# Designing a minibinder for an Ancylostoma SCP domain-containing protein

Target sequence: MMSSVGLLFLLFNIIEMVSASRHSCNPSSGTFPDPDRVLNPLAREISQKMPGYPLYACALEPPAYLKFVLLSEDQWNRVYPNVKYTKELKYSTDSLDDPEGLAKKAVEKWSREMGGTETRRFGCNINEEAKGTYQIACLFK

Starting binder sequence: SDEAKKDYEEAQEIYSGAKKALELLIEKYDMNKAGDFDLSEEDLELSVKLTEKKIKTMKKMVKSAKKNMAEEEEKYKAKQQ

Predicted complex (target, then binder):
Amino acid sequence: MMSSVGLLFLLFNIIEMVSASRHSCNPSSGTFPDPDRVLNPLAREISQKMPGYPLYACALEPPAYLKFVLLSEDQWNRVYPNVKYTKELKYSTDSLDDPEGLAKKAVEKWSREMGGTETRRFGCNINEEAKGTYQIACLFK
Amino acid sequence: SDEAKKDYEEAQEIYSGAKKALELLIEKYDMNKAGDFDLSEEDLELSVKLTEKKIKTMKKMVKSAKKNMAEEEEKYKAKQQ
């Protein structure tokens, strides 16, 4: 039924989808329960909607978490003098009940800042700053 | 390739920075415990609890950054052929 060319095209598309989406990262959200439930839909939405279709980078999750720590800009620059990013985008919410809807709202809010095709990689993190209040930060480079 | 080398070097810098950030957070935590006589006991306990949560999370973040660096090193080595 399916030709060898058709099967290869299907497999190639599956491999590209996997490369463009967030997959198992080394645990980087600490004590936050089940970060994949929120971060995976968000990463998918960013990858699909941002020009240039940037790839997710698990390596950016630690520095994204540092945006929740009370580091001064000087302290940040001493910690990461050579880690450059073009954008930092943040989103706050009081509900994680609908992760897909949350991802769409965040990307819609960010839409005017997501232009340009120079971004190649991005990574995000999530934190519960106070009971029932959640913060998401994404770094783009 | 050049891209794999860049990824490894970035992972090294991220790991180094995660360790420095943990040191700064621990220093802040120790100073808060030792030195704030003007806060109410409730405010001090909350401040200490929030810092402890962030320290615990940062320790796991440092472990994650180290694992990421090791994985990028292996990718780089595999592509030096």

Every structure and outcome here reflects how a prediction model sees the interface, and none comes from a laboratory measurement.

## The target's G30 loop and Q75 helix

Problem: In round 1, what follows from changing K to L at position 60, on the binder's second helix?

Solution: The substitution is predicted to stabilize the complex, and this design becomes the current lead. Both side chains rest against the target's G30, where uncharged leucine may be a better fit for a residue with only backbone to offer. Binder T57 gains a hydrogen bond to target T31, and binder E13 gains bonds to the backbone of target N82 and V83, although binder D7 loses its salt bridge to target R121.

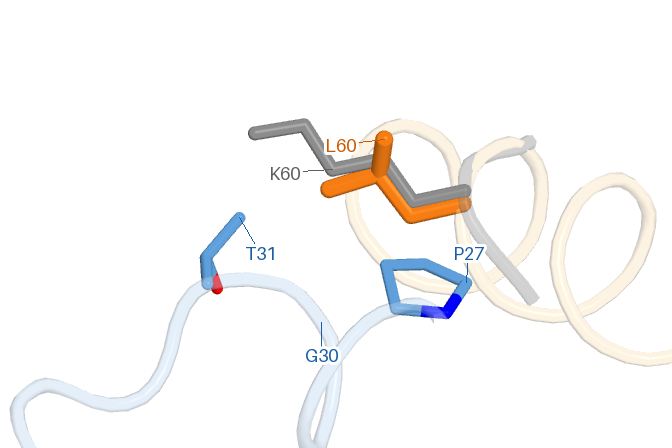
K to L at position 60 near target P27, G30 and T31, with the old side chain gray, the new one orange and the target's residues blue. In every panel, a dashed line is a polar contact in that particular model; the text goes by what most predictions agree on, which may be fewer bonds.

Problem: Round 2 combines L to Y at position 24, K to R at 53, K to R at 67 and N to Q at 68. How does it fare?

Solution: The set is predicted to destabilize the complex relative to the current lead. Tyrosine settles against target L71, Q75 and V79, which leucine only grazes, and binder R67 hydrogen-bonds to target N26. However, binder M61, S64 and A65 lose their packing on target S29, P27 and P62, respectively. Those losses may outweigh the gains, but no single substitution can be blamed.

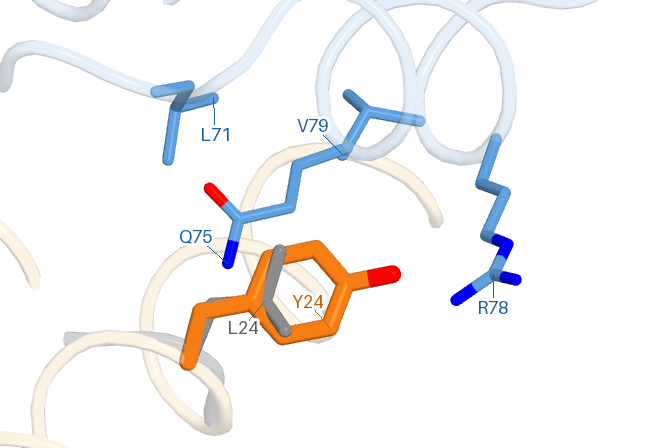
L to Y at position 24, with target L71, Q75, R78 and V79.

## Along the binder's first helix

Problem: What does A to T at position 18 do in round 3?

Solution: Predicted stability stays about the same, so the substitution is not kept. Alanine scarcely reaches target Y80, whereas threonine hydrogen-bonds to it. Meanwhile, binder I14 loses its backbone hydrogen bond to Y80, and binder K54 its bond to the backbone of target F68. The gains and losses appear to cancel.

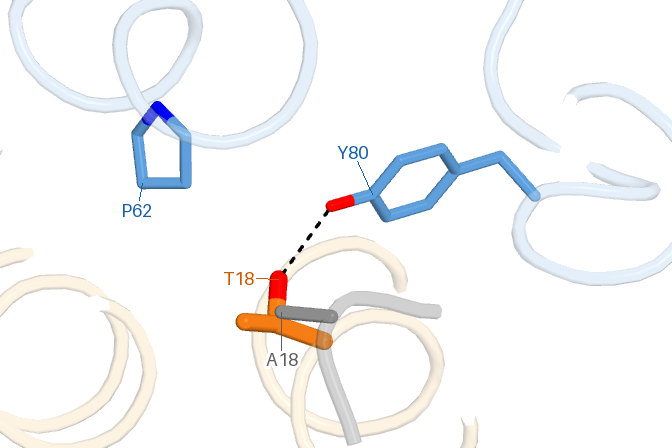
A to T at position 18, with target P62 and Y80.

Problem: Round 4 brings A to V at position 18, L to F at 24, K to F at 28 and N to R at 68. What is their joint effect?

Solution: Together they are predicted to destabilize the complex sharply. Valine gains packing on target P62 and L66, and binder F24 on target Q75. Binder F28 finds no steady partner, and R68 sits against target A59 as asparagine does. Binder E13 loses its hydrogen bonds to the backbone of target N82 and V83, which may contribute, though the cause is not isolated.

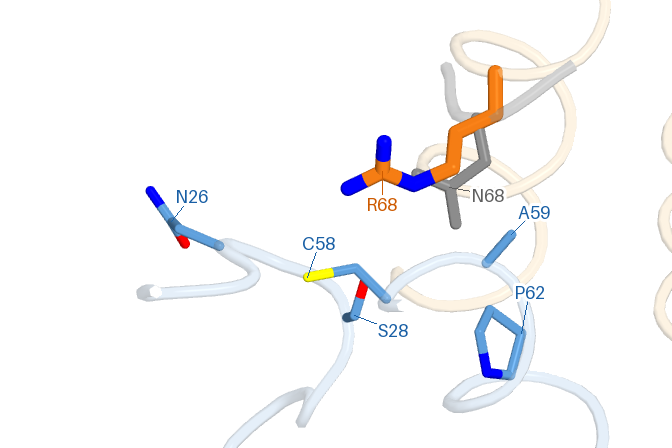
N to R at position 68, with target N26, S28, C58, A59 and P62.

Problem: Does K to A at position 6, early in the first helix, matter in round 5?

Solution: Yes, it is predicted to destabilize the complex. Neither residue keeps steady contact with the target, and the only loss is distant, between binder M61 and target S29. The contacts do not explain this result well.

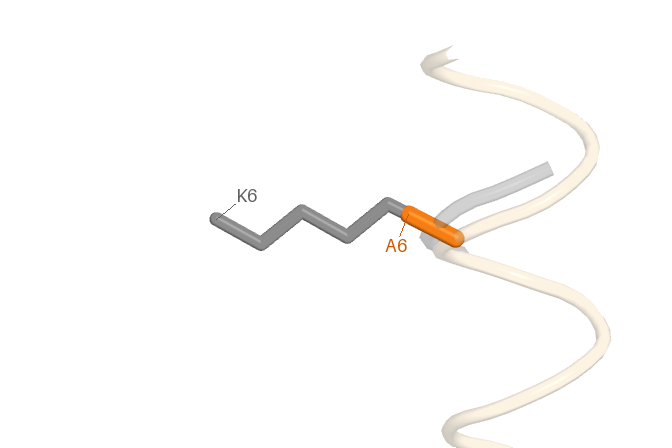
K to A at position 6, with no target residue close enough to be drawn.

Problem: In round 6, what comes of A to D at position 4, L to K at 24, L to K at 60 and A to I at 65?

Solution: Severe destabilization is predicted, and the binder can no longer be placed reliably. In the current lead, binder A4 has no steady target contact, L24 brushes target L71, Q75 and V79, and A65 lies against target P62. Isoleucine might crowd that proline, and the lysine at 60 undoes round 1, but their separate effects are unknown.

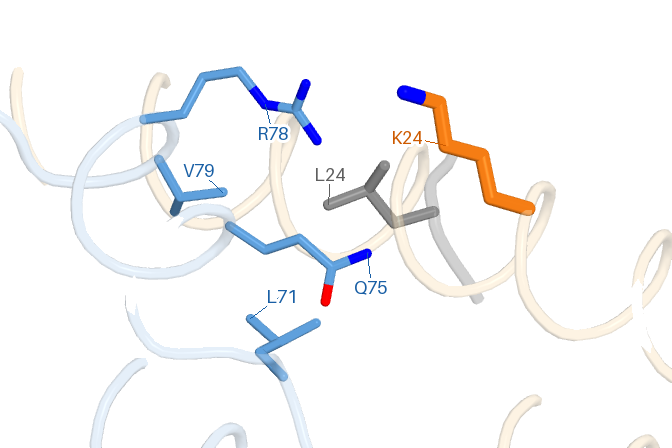
L to K at position 24, laid onto the earlier design's pose, with target L71, Q75, R78 and V79.

## The target's stretch from V69 to V83

Problem: Round 7 changes E to M at position 13. How does the complex respond?

Solution: The substitution is predicted to destabilize it. Glutamate lies along the target loop from Y80 to V83, hydrogen-bonding to the N82 side chain and to the backbone of N82 and V83. Methionine keeps only the packing on V83. With no carboxylate, it seems a poorer match for this loop's polar groups.

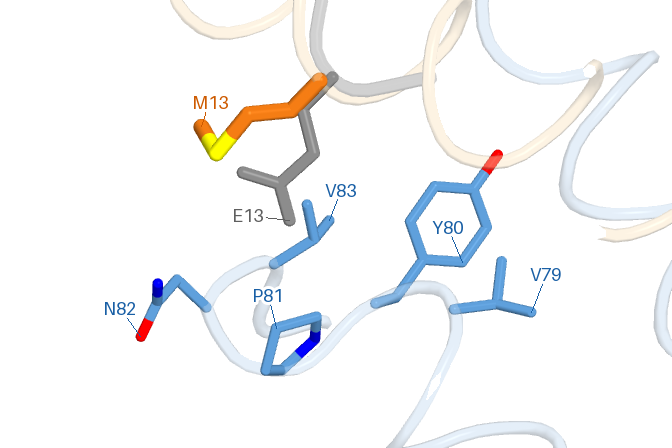
E to M at position 13, with the target's V79 through V83.

Problem: And K to R at position 28, in round 8?

Solution: This is predicted to leave stability essentially unchanged, and the current lead stands. Lysine has no steady partner, while arginine hydrogen-bonds to the backbone of target V69. Binder K54 also gains a salt bridge to target E129. These polar contacts may merely repay the cost of giving up bonds to water.

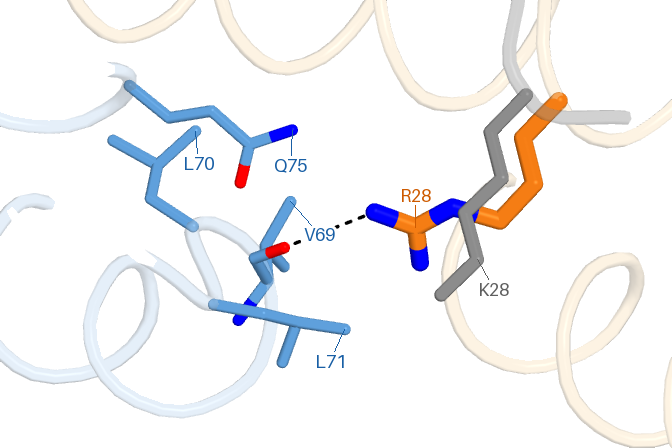
K to R at position 28, with target V69, L70, L71 and Q75.

Problem: What happens in round 9, with E to D at position 13?

Solution: A large destabilization of the complex is predicted. Aspartate keeps the charge but is one carbon shorter, and it only skims target Y80, N82 and V83. With the rest of the current lead unchanged, it apparently falls short of glutamate's hydrogen bonds, and nothing makes up for them.

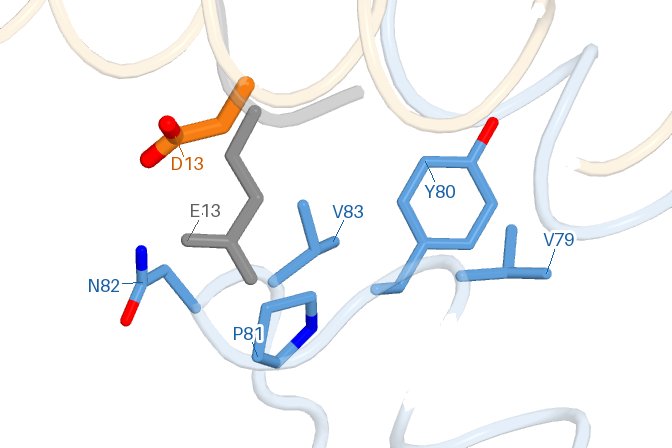
E to D at position 13, with the target's V79 through V83.

## The target helix around L66

Problem: Round 10 joins A to K at position 21, L to R at 24, T to I at 57 and S to N at 64. Where does that lead?

Solution: The combination is predicted to destabilize the complex greatly, leaving no trustworthy binding arrangement. In the current lead, binder A21 sits against target L66, T57 hydrogen-bonds to target T31, and S64 touches target P27. Lysine may be too long and charged for the leucine surface, and isoleucine lacks threonine's hydroxyl. Either could contribute, as could the other two substitutions.

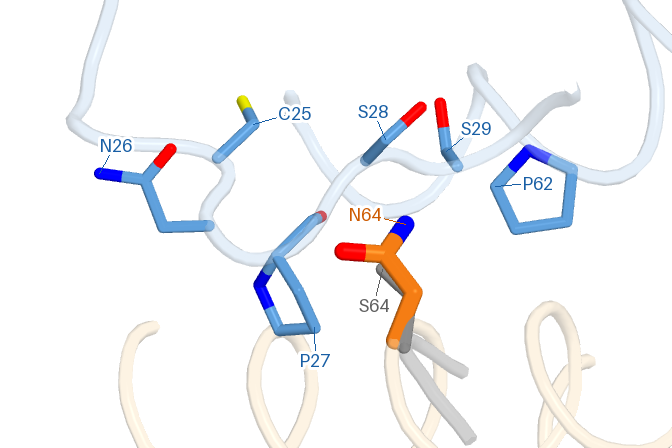
S to N at position 64, with the target's C25 through S29 and P62.

Problem: What is the effect of K to Y at position 54, on the second helix, in round 11?

Solution: This one substitution is predicted to destabilize the complex drastically, and the binder's position becomes uncertain. Lysine donates a hydrogen bond to the backbone of target F68. A stiff, uncharged ring probably cannot stand in for that flexible chain and its amino tip.

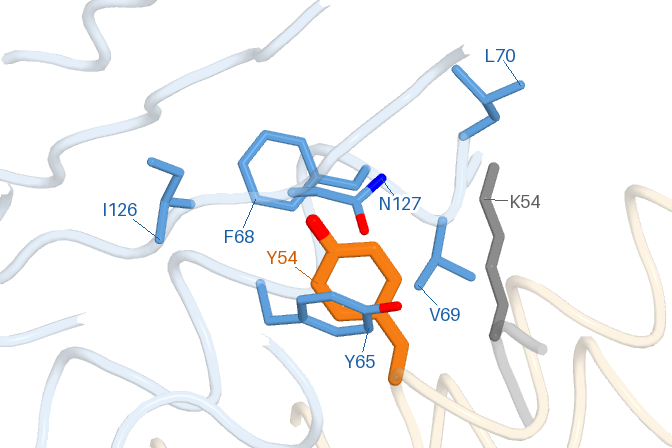
K to Y at position 54, laid onto the earlier design's pose, with target Y65, F68, V69, L70, I126 and N127.

Problem: Round 12 makes A to D at position 18, L to S at 24, K to R at 63 and K to Q at 67. What results?

Solution: The complex is predicted to be strongly destabilized, with no dependable docking. All four original residues touch the target only lightly. Aspartate at 18 would put a charge near the nonpolar target residues P62 and L66, a plausible penalty that is never tested alone.

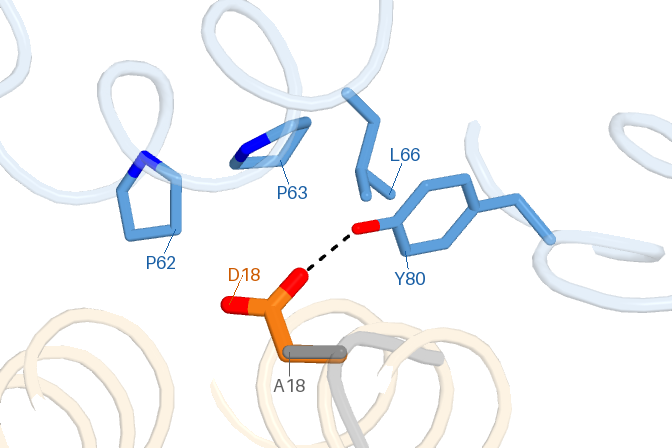
A to D at position 18, with target P62, P63, L66 and Y80.

Problem: How about K to L at position 20, A to F at 21, K to Y at 54 and L to T at 60, in round 13?

Solution: These are predicted to destabilize the complex heavily, and no convincing placement emerges. The tyrosine at 54 does as much alone in round 11. Little can therefore be learned about replacing binder K20 against target V79, A21 against target L66, or L60 against target G30.

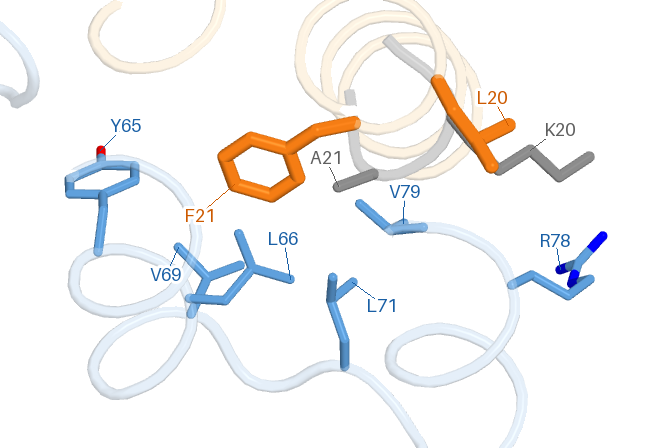
A to F at position 21 and K to L at 20, with target Y65, L66, V69, L71, R78 and V79.

## Around the target's P62

Problem: Round 14 unites E to D at position 13, A to Q at 18, K to R at 28 and K to M at 67. What is the outcome?

Solution: The set is predicted to stabilize the complex, and all four pass into the current lead. Glutamine hydrogen-bonds to target Y80 and the backbone of target P62, while packing against P62 and L66. Arginine again bonds to the backbone of target V69 and now leans on target L71, and the salt bridge from binder K54 to target E129 reappears. Binder D13 retains only packing on target V83, and M67 grazes target N26 and P27.

Alone, D13 is very costly and R28 neutral, so Q18 is a plausible source of the gain, although no variant isolates it.

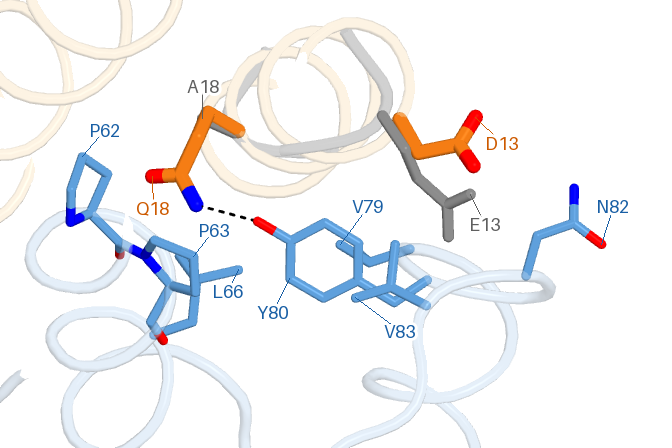
E to D at position 13 and A to Q at 18, with target P62, P63, L66, V79, Y80, N82 and V83.

Problem: In round 15, what follows from I to E at position 14, G to D at 17, Q to A at 18 and M to I at 61?

Solution: A steep loss of stability is predicted, and the binder has no reliable position. Two acids arrive where binder I14 packs on target P63 and G17 lies close to target L66, V79 and Y80. Alanine cannot make glutamine's side-chain hydrogen bonds, and branched isoleucine may not copy methionine's fit against target S29, P62 and Y65. Any of these could be responsible.

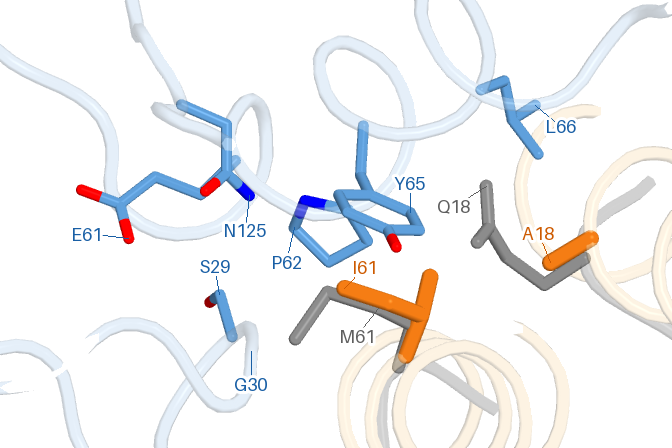
M to I at position 61 and Q to A at 18, with target S29, G30, E61, P62, Y65, L66 and N125.

Problem: What does S to L at position 64 bring in round 16?

Solution: It is predicted to destabilize the complex, so serine stays. Leucine keeps the contact with target P27 and adds target P62, but binder E10 and A21 lose their packing on target K141 and V79, respectively. The extra bulk may nudge the binder out of its fit elsewhere.

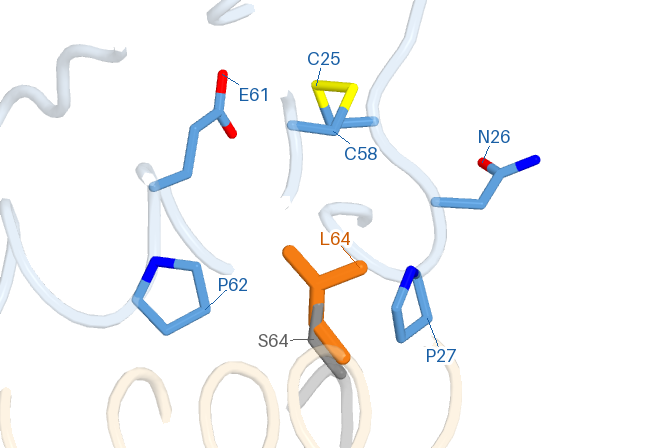
S to L at position 64, with target C25, N26, P27, C58, E61 and P62.

## The interface as a whole

The best design comes from round 14 and carries D13, Q18, R28, L60 and M67. Its interface is modelled with confidence, and its complex is predicted to be far more stable than the starting one.

Final binder sequence: SDEAKKDYEEAQDIYSGQKKALELLIERYDMNKAGDFDLSEEDLELSVKLTEKKIKTMKLMVKSAKMNMAEEEEKYKAKQQ

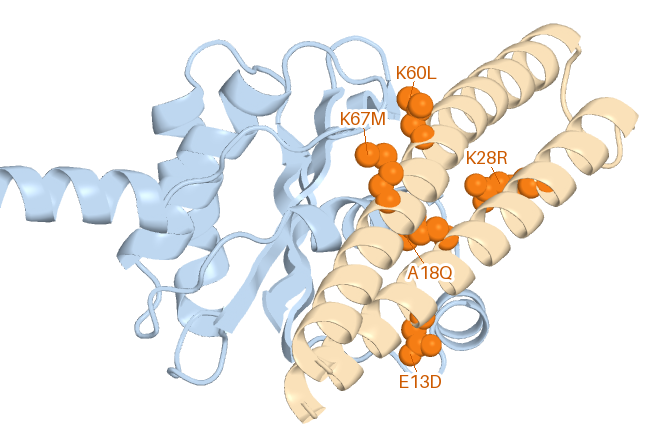
The whole final complex, with the target pale blue, the binder pale orange and the side chains that differ from the start as orange spheres.

The predictions favor a binder that covers the target's P62 to V69 helix with nonpolar side chains, here I14, A21, L25, M58 and M61, and surrounds them with hydrogen bonds. Binder Q18 links target P62 and Y80, T57 reaches target T31, and R28 meets the backbone of target V69, while E10 pairs with target K141.

The clearest single-substitution preferences are lysine over tyrosine at 54, facing target F68 and E129, leucine over lysine at 60, against target G30, and serine over leucine at 64, beside target P27. At position 13, the predictions favor glutamate over methionine or aspartate in single swaps, with aspartate accepted only alongside the other round 14 substitutions.

They also argue against replacing binder K6 with alanine, despite its lack of steady contacts. New charges at binder positions 14, 17, 18, 21 and 24 appear only in strongly disfavored combinations, so these are best avoided, though the evidence against each is indirect.